User: The target is the cytochrome b5 heme-binding domain of the uncharacterized Schizosaccharomyces pombe protein C330.03c.

Target sequence: PISVTAEELAKHCSPDDCWMAIRGKVYNVTAYLPYHPVGPKKILKHSGVDATKPYLKHHDWVNEEELLKTSFVGYLV

Starting nanobody: QLQLVESGGGLVQAGGSMRLSCAASRNIFRFAMGWHRQAPGKQRELVAKIVGEKTDYADSVKGRFTISRDNTKNTVYLQMNSLKVEDTAVYYCAARLFFADELYWGQGTQVTVSS

What is the site like?

Advisor: It is largely helical, with hydrophobic target residues such as V29, I43, Y55 and L68, aromatic surfaces at Y35 and W61, and charges at K42 and E66. Numbering is sequential along each chain, without an antibody scheme. Every structure and binding effect here is computed rather than measured.

User: Call the best design so far the template. The first candidate carries binder replacements R30->G, F98->L and L103->D. R30 touches target A31, Y32 and Y35, F98 sits in the hydrophobic patch, and L103 meets target W61. What happens?

Advisor: It ranks about the same, so the template stays. G30 makes little contact, L98 remains in the patch, and D103 hydrogen-bonds to target W61 but approaches the like-charged D60. Gains and losses may cancel.

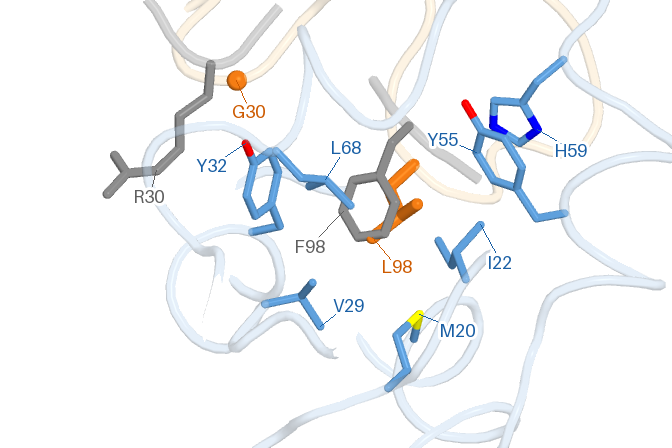
F98->L and R30->G near target V29, Y32 and L68, with old side chains gray, new ones orange and target residues blue. Each close-up shows one of several predicted models, with close polar atoms joined by dashes; the text counts only contacts that most of the models share.

User: In CDR3, D101 forms a salt bridge with target K42 and a hydrogen bond with H58. What about D101->E?

Advisor: This is expected to enhance affinity and becomes the template. E101 keeps the H58 bond but lacks the bridge in this model, while binder R30 and E53 gain hydrogen bonds to target Y35 and E66. The longer side chain may let the loops settle differently.

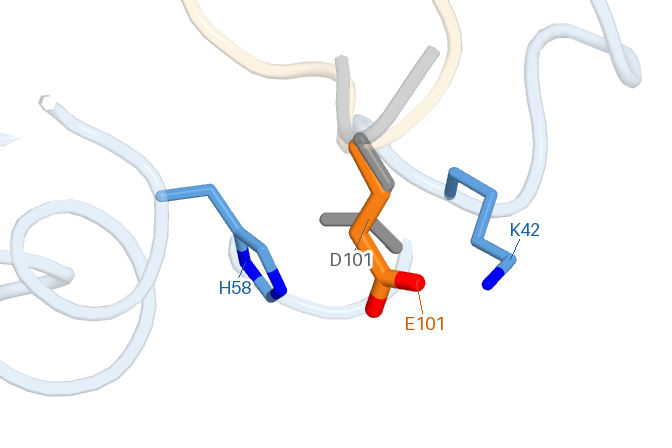
D101->E beside target K42 and H58.

User: And K49->R with F98->N? K49, in CDR2, bonds to the backbone of target W61, and F98 occupies the hydrophobic patch.

Advisor: The pair ranks far worse, with no reliable binding pose. Burying a polar amide is a plausible cost, though arginine may contribute.

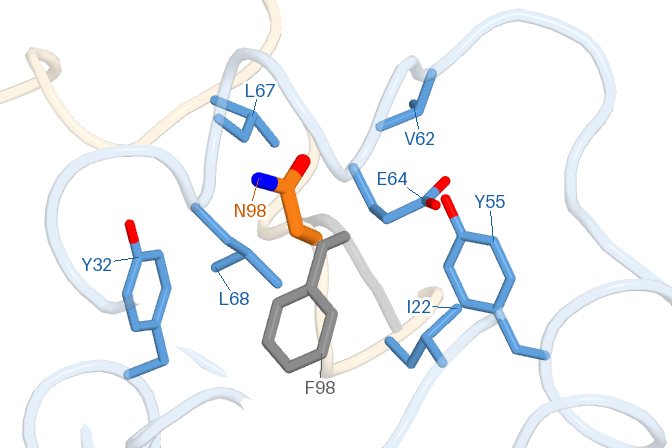
F98->N overlaid on the template's pose, near target Y32, Y55 and L68.

User: What of F98->L with F99->M? Both contact target I43, and F99 also lies against K42, H46, P54 and Y55.

Advisor: This candidate ranks better, and both replacements carry forward. L98 nestles among target V29, Y32, I43, Y55, L67 and L68. M99 keeps most of the ring's partners, reaches target M20 and makes a backbone hydrogen bond to H59. Flexible nonpolar chains may fit better than two rings, but neither earns the credit alone.

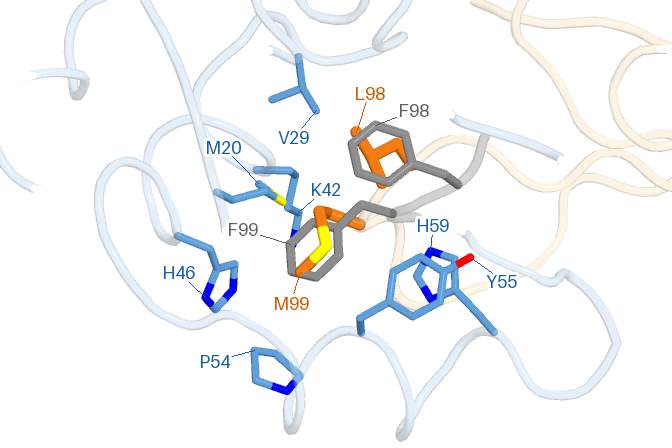
F98->L and F99->M among target M20, V29, H46 and Y55.

User: L103 rests on target W61. How does L103->N fare?

Advisor: Predicted affinity is essentially unchanged, and the template keeps leucine. N103 still touches W61 and adds a hydrogen bond, perhaps offsetting the lost hydrophobic surface.

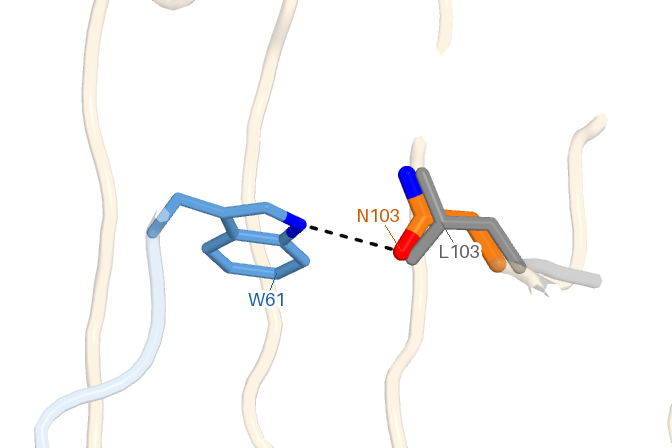
L103->N beside target W61.

User: Consider R26->M, L98->R and Y104->L. R26 grazes target Y35, L98 fills the hydrophobic patch, and Y104 leans on target P37.

Advisor: They are expected to reduce affinity greatly, and the complex cannot be modeled confidently. A buried charge at position 98 is the likeliest cause, though it is not isolated.

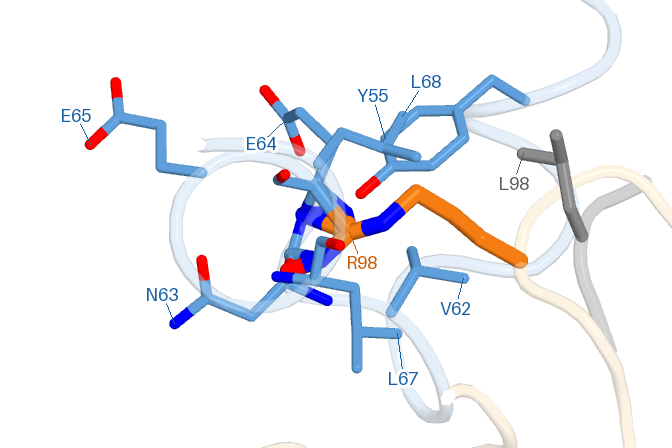
L98->R near target Y55, V62 and L68.

User: What about N27->T, L97->N and E101->Q? N27 has no steady partner, L97 touches target H36 and P37, and E101 pairs with target K42 in this template.

Advisor: The result ranks far worse and has no dependable pose. Losing the charge pair or making position 97 polar could each matter.

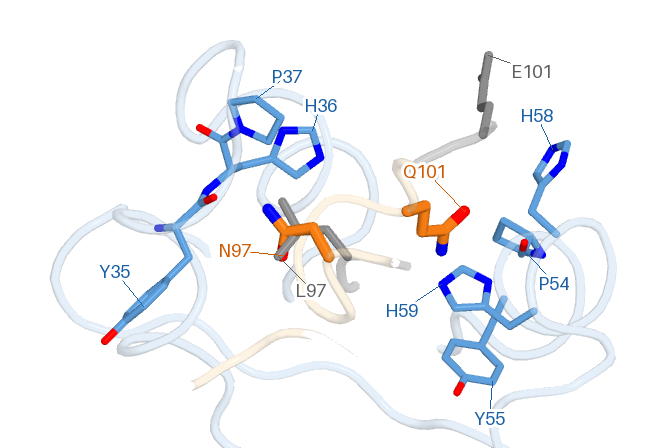
E101->Q and L97->N overlaid on the template's pose, near target H36, P37 and H58.

User: Suppose L98->Y, in the hydrophobic patch, comes with Y104->F, against target P37?

Advisor: Expected affinity falls sharply, and the binder's placement is uncertain. Since phenylalanine is tolerated at 98, tyrosine's hydroxyl may be the difficulty, although position 104 could share responsibility.

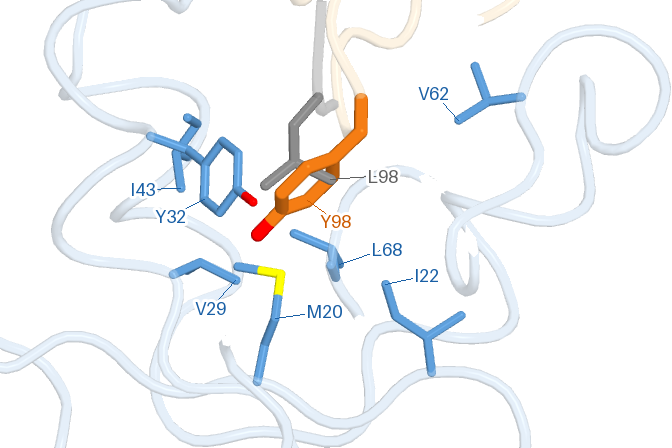
L98->Y among target M20, V29 and I43.

User: R30 contacts target A31, Y32 and Y35. R96 bonds to the target's H58 backbone and lies along H59, W61 and V62. What do R30->W and R96->V do?

Advisor: Together they rank far worse, yielding no convincing pose. Both arginines hydrogen-bond to the target backbone, so the pair may remove useful anchors.

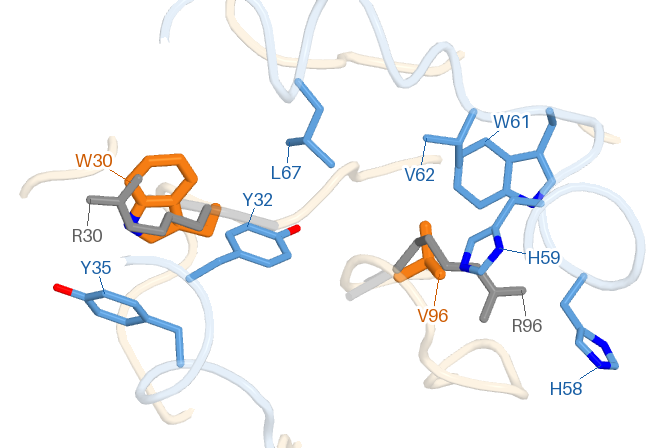
R96->V and R30->W near target Y35, H58 and W61.

User: And L98->D alone, where leucine touches target V29, I43 and L68?

Advisor: It is expected to reduce affinity severely, with no trustworthy pose. The effect belongs to position 98, probably because a carboxylate gives up water for little return among nonpolar neighbors.

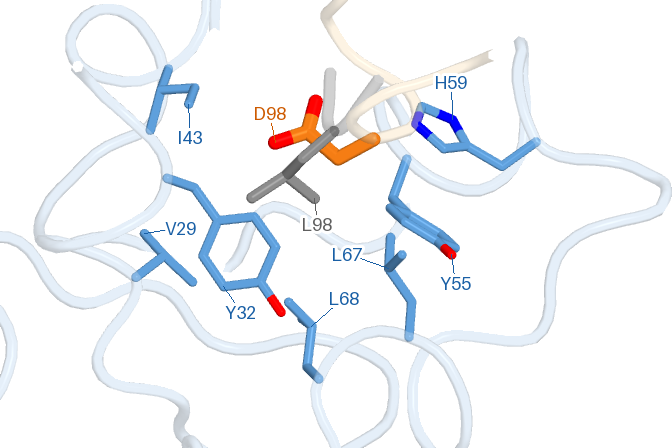
L98->D overlaid on the template's pose, among target V29, I43 and L68.

User: How about F31->L with M99->V? F31 brushes target Y35 and L67, while M99 reaches target M20, I43 and Y55.

Advisor: This ranks far worse, and the pose is unresolved. Short, branched valine may lack methionine's reach, though the two effects cannot be separated.

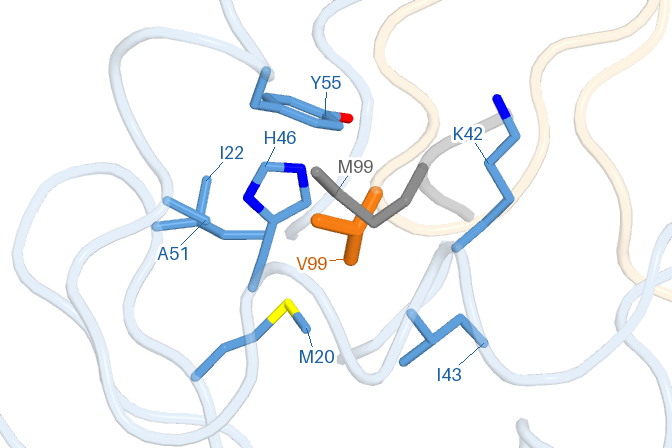
M99->V near target M20, I43 and Y55.

User: Take N27->V, M33->L and G52->N. N27 lacks a stable contact, M33 skims target W61, and G52 skims target E66.

Advisor: The candidate ranks worse. V27 and L33 alter little, and N52 bonds to the target backbone at E66 and L67. However, binder K54 loses its salt bridge to E66, which may outweigh those bonds.

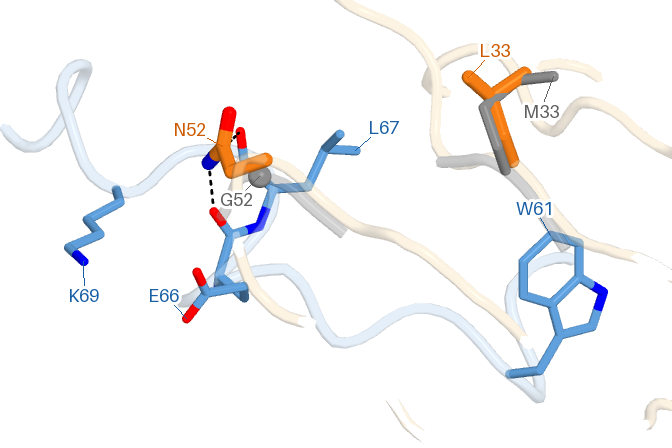
G52->N and M33->L near target W61, E66 and L67.

User: What follows from R26->V with V51->H? R26 lightly touches target Y35, and V51 sits against target E66 and L67.

Advisor: A large reduction in affinity is expected. V26 settles on Y35 and H51 bonds to the target's N63 backbone, but leaves L67. The K54 salt bridge and framework contacts with target W61 also disappear, suggesting that the binder shifts.

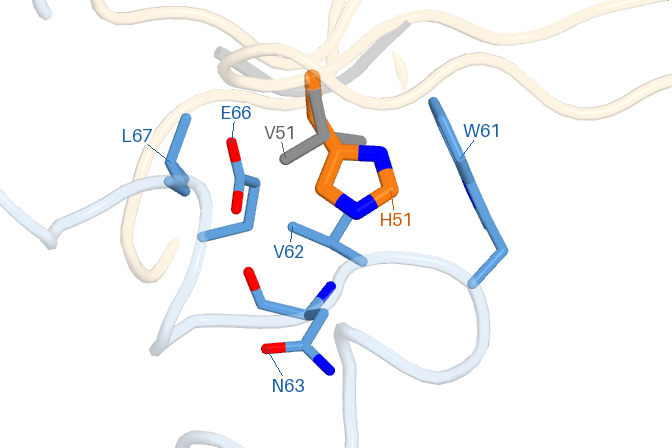
V51->H beside target N63, E66 and L67.

User: And G52->Y, at the edge of target E66, with L103->W, on target W61?

Advisor: They rank far worse, without a credible pose. Either large ring might crowd the interface.

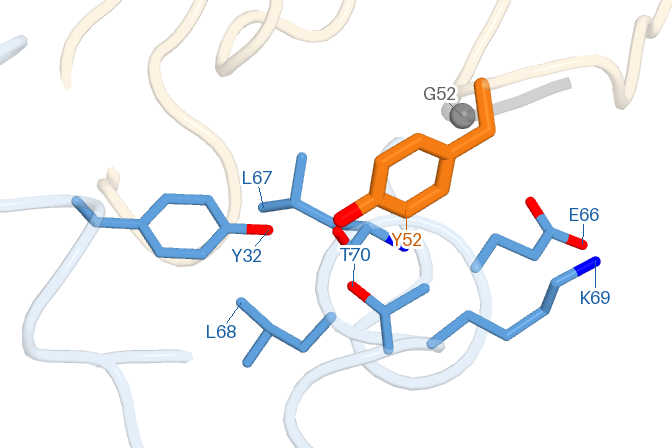
G52->Y overlaid on the template's pose, near target E66 and L67.

User: L97 lies against target H36 and P37. What does L97->A do?

Advisor: On this template it is expected to reduce affinity greatly. A97 only grazes target H36 and H59, and both the K54 salt bridge and the framework contacts with target W61 are lost. In these surroundings, the smaller residue may change how the binder sits.

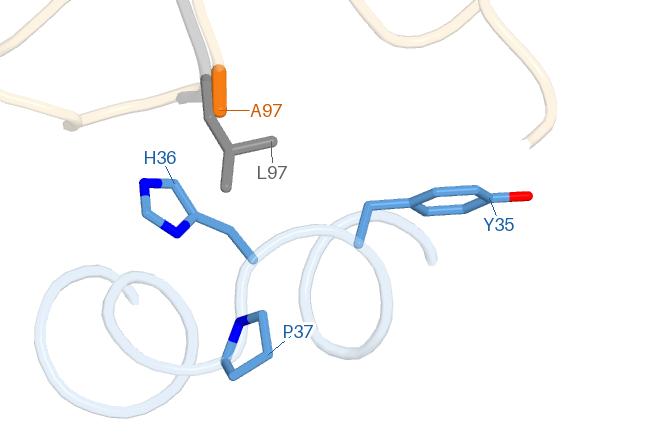
L97->A beside target Y35, H36 and P37.

User: K54, in CDR2, forms that bridge with target E66. What about K54->R?

Advisor: It ranks worse. Arginine keeps the bridge, while binder L98 loses contact with target I43. The local contacts do not explain the result.

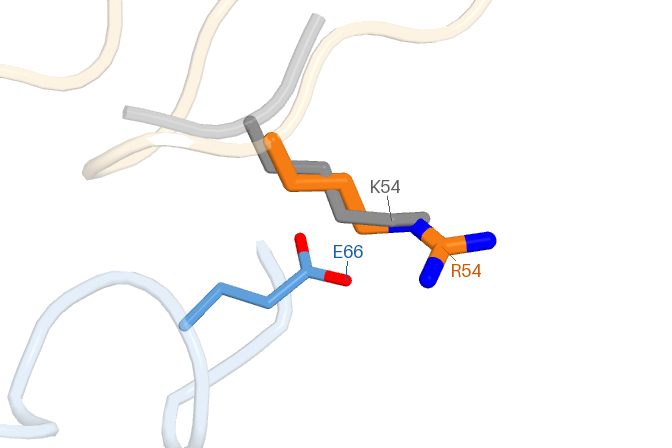
K54->R beside target E66.

User: How do F31->I, L97->A and L103->N fare together? The old residues respectively brush target Y35 and L67, rest on H36 and P37, and touch W61.

Advisor: They are expected to enhance affinity, and this becomes the template. I31 remains peripheral, A97 holds target H36 and P37 and adds a backbone hydrogen bond to H59, and N103 bonds to target W61. Alone, L97->A ranks far worse and L103->N is neutral, so the replacements appear interdependent, perhaps through repacking of the loops.

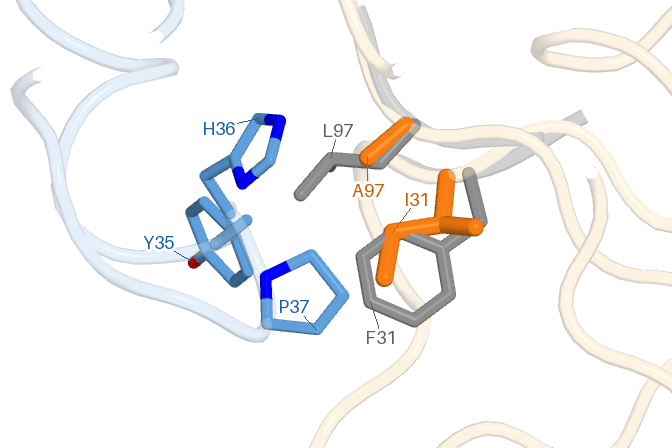
L97->A and F31->I near target Y35, H36 and P37.

User: What about N27->I, R30->Y and R96->V? N27 now touches target Y35, R30 contacts target A31, Y32 and Y35, and R96 bonds to the target's H58 backbone.

Advisor: This candidate ranks worse. I27 has no steady partner, Y30 loses target A31, and V96 retains packing but lacks the hydrogen bond. Binder N103 also leaves target W61. Any of these losses could contribute.

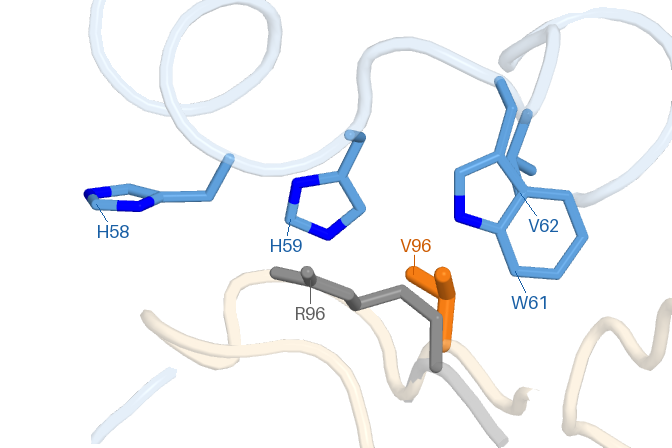
R96->V near target H58, H59, W61 and V62.

User: Which design is best overall, and what does this target want?

Advisor: The design with F31->I, L97->A, F98->L, F99->M, D101->E and L103->N ranks far better than the start and has a confidently predicted interface.

Its sequence: QLQLVESGGGLVQAGGSMRLSCAASRNIFRIAMGWHRQAPGKQRELVAKIVGEKTDYADSVKGRFTISRDNTKNTVYLQMNSLKVEDTAVYYCAARALMAEENYWGQGTQVTVSS

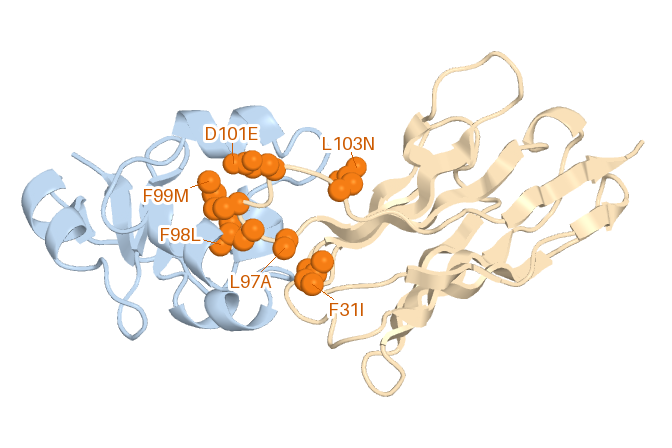
The whole complex, with the target pale blue, the binder pale orange and side chains differing from the start as orange spheres.

The predictions favor a CDR3 that places nonpolar L98 and M99 in the target's hydrophobic patch. Around them, they favor binder E101 near target K42 and H58, and R96 reaching the H58 backbone. Position 103 accepts leucine or asparagine against target W61, whereas alanine at 97 is favored only alongside I31 and N103. In CDR2, compact V51 and positive K54 suit target E66 and its surroundings, while CDR1's R30 covers target Y32 and Y35.

The predictions disfavor aspartate at 98 and arginine at 54. Less certainly, because those candidates carry several replacements, they disfavor other polar or charged residues at 98, valine at 96 or 99, and bulky rings at 51, 52 or 103. An added hydrogen bond is no guarantee of better predicted affinity when contacts elsewhere are lost.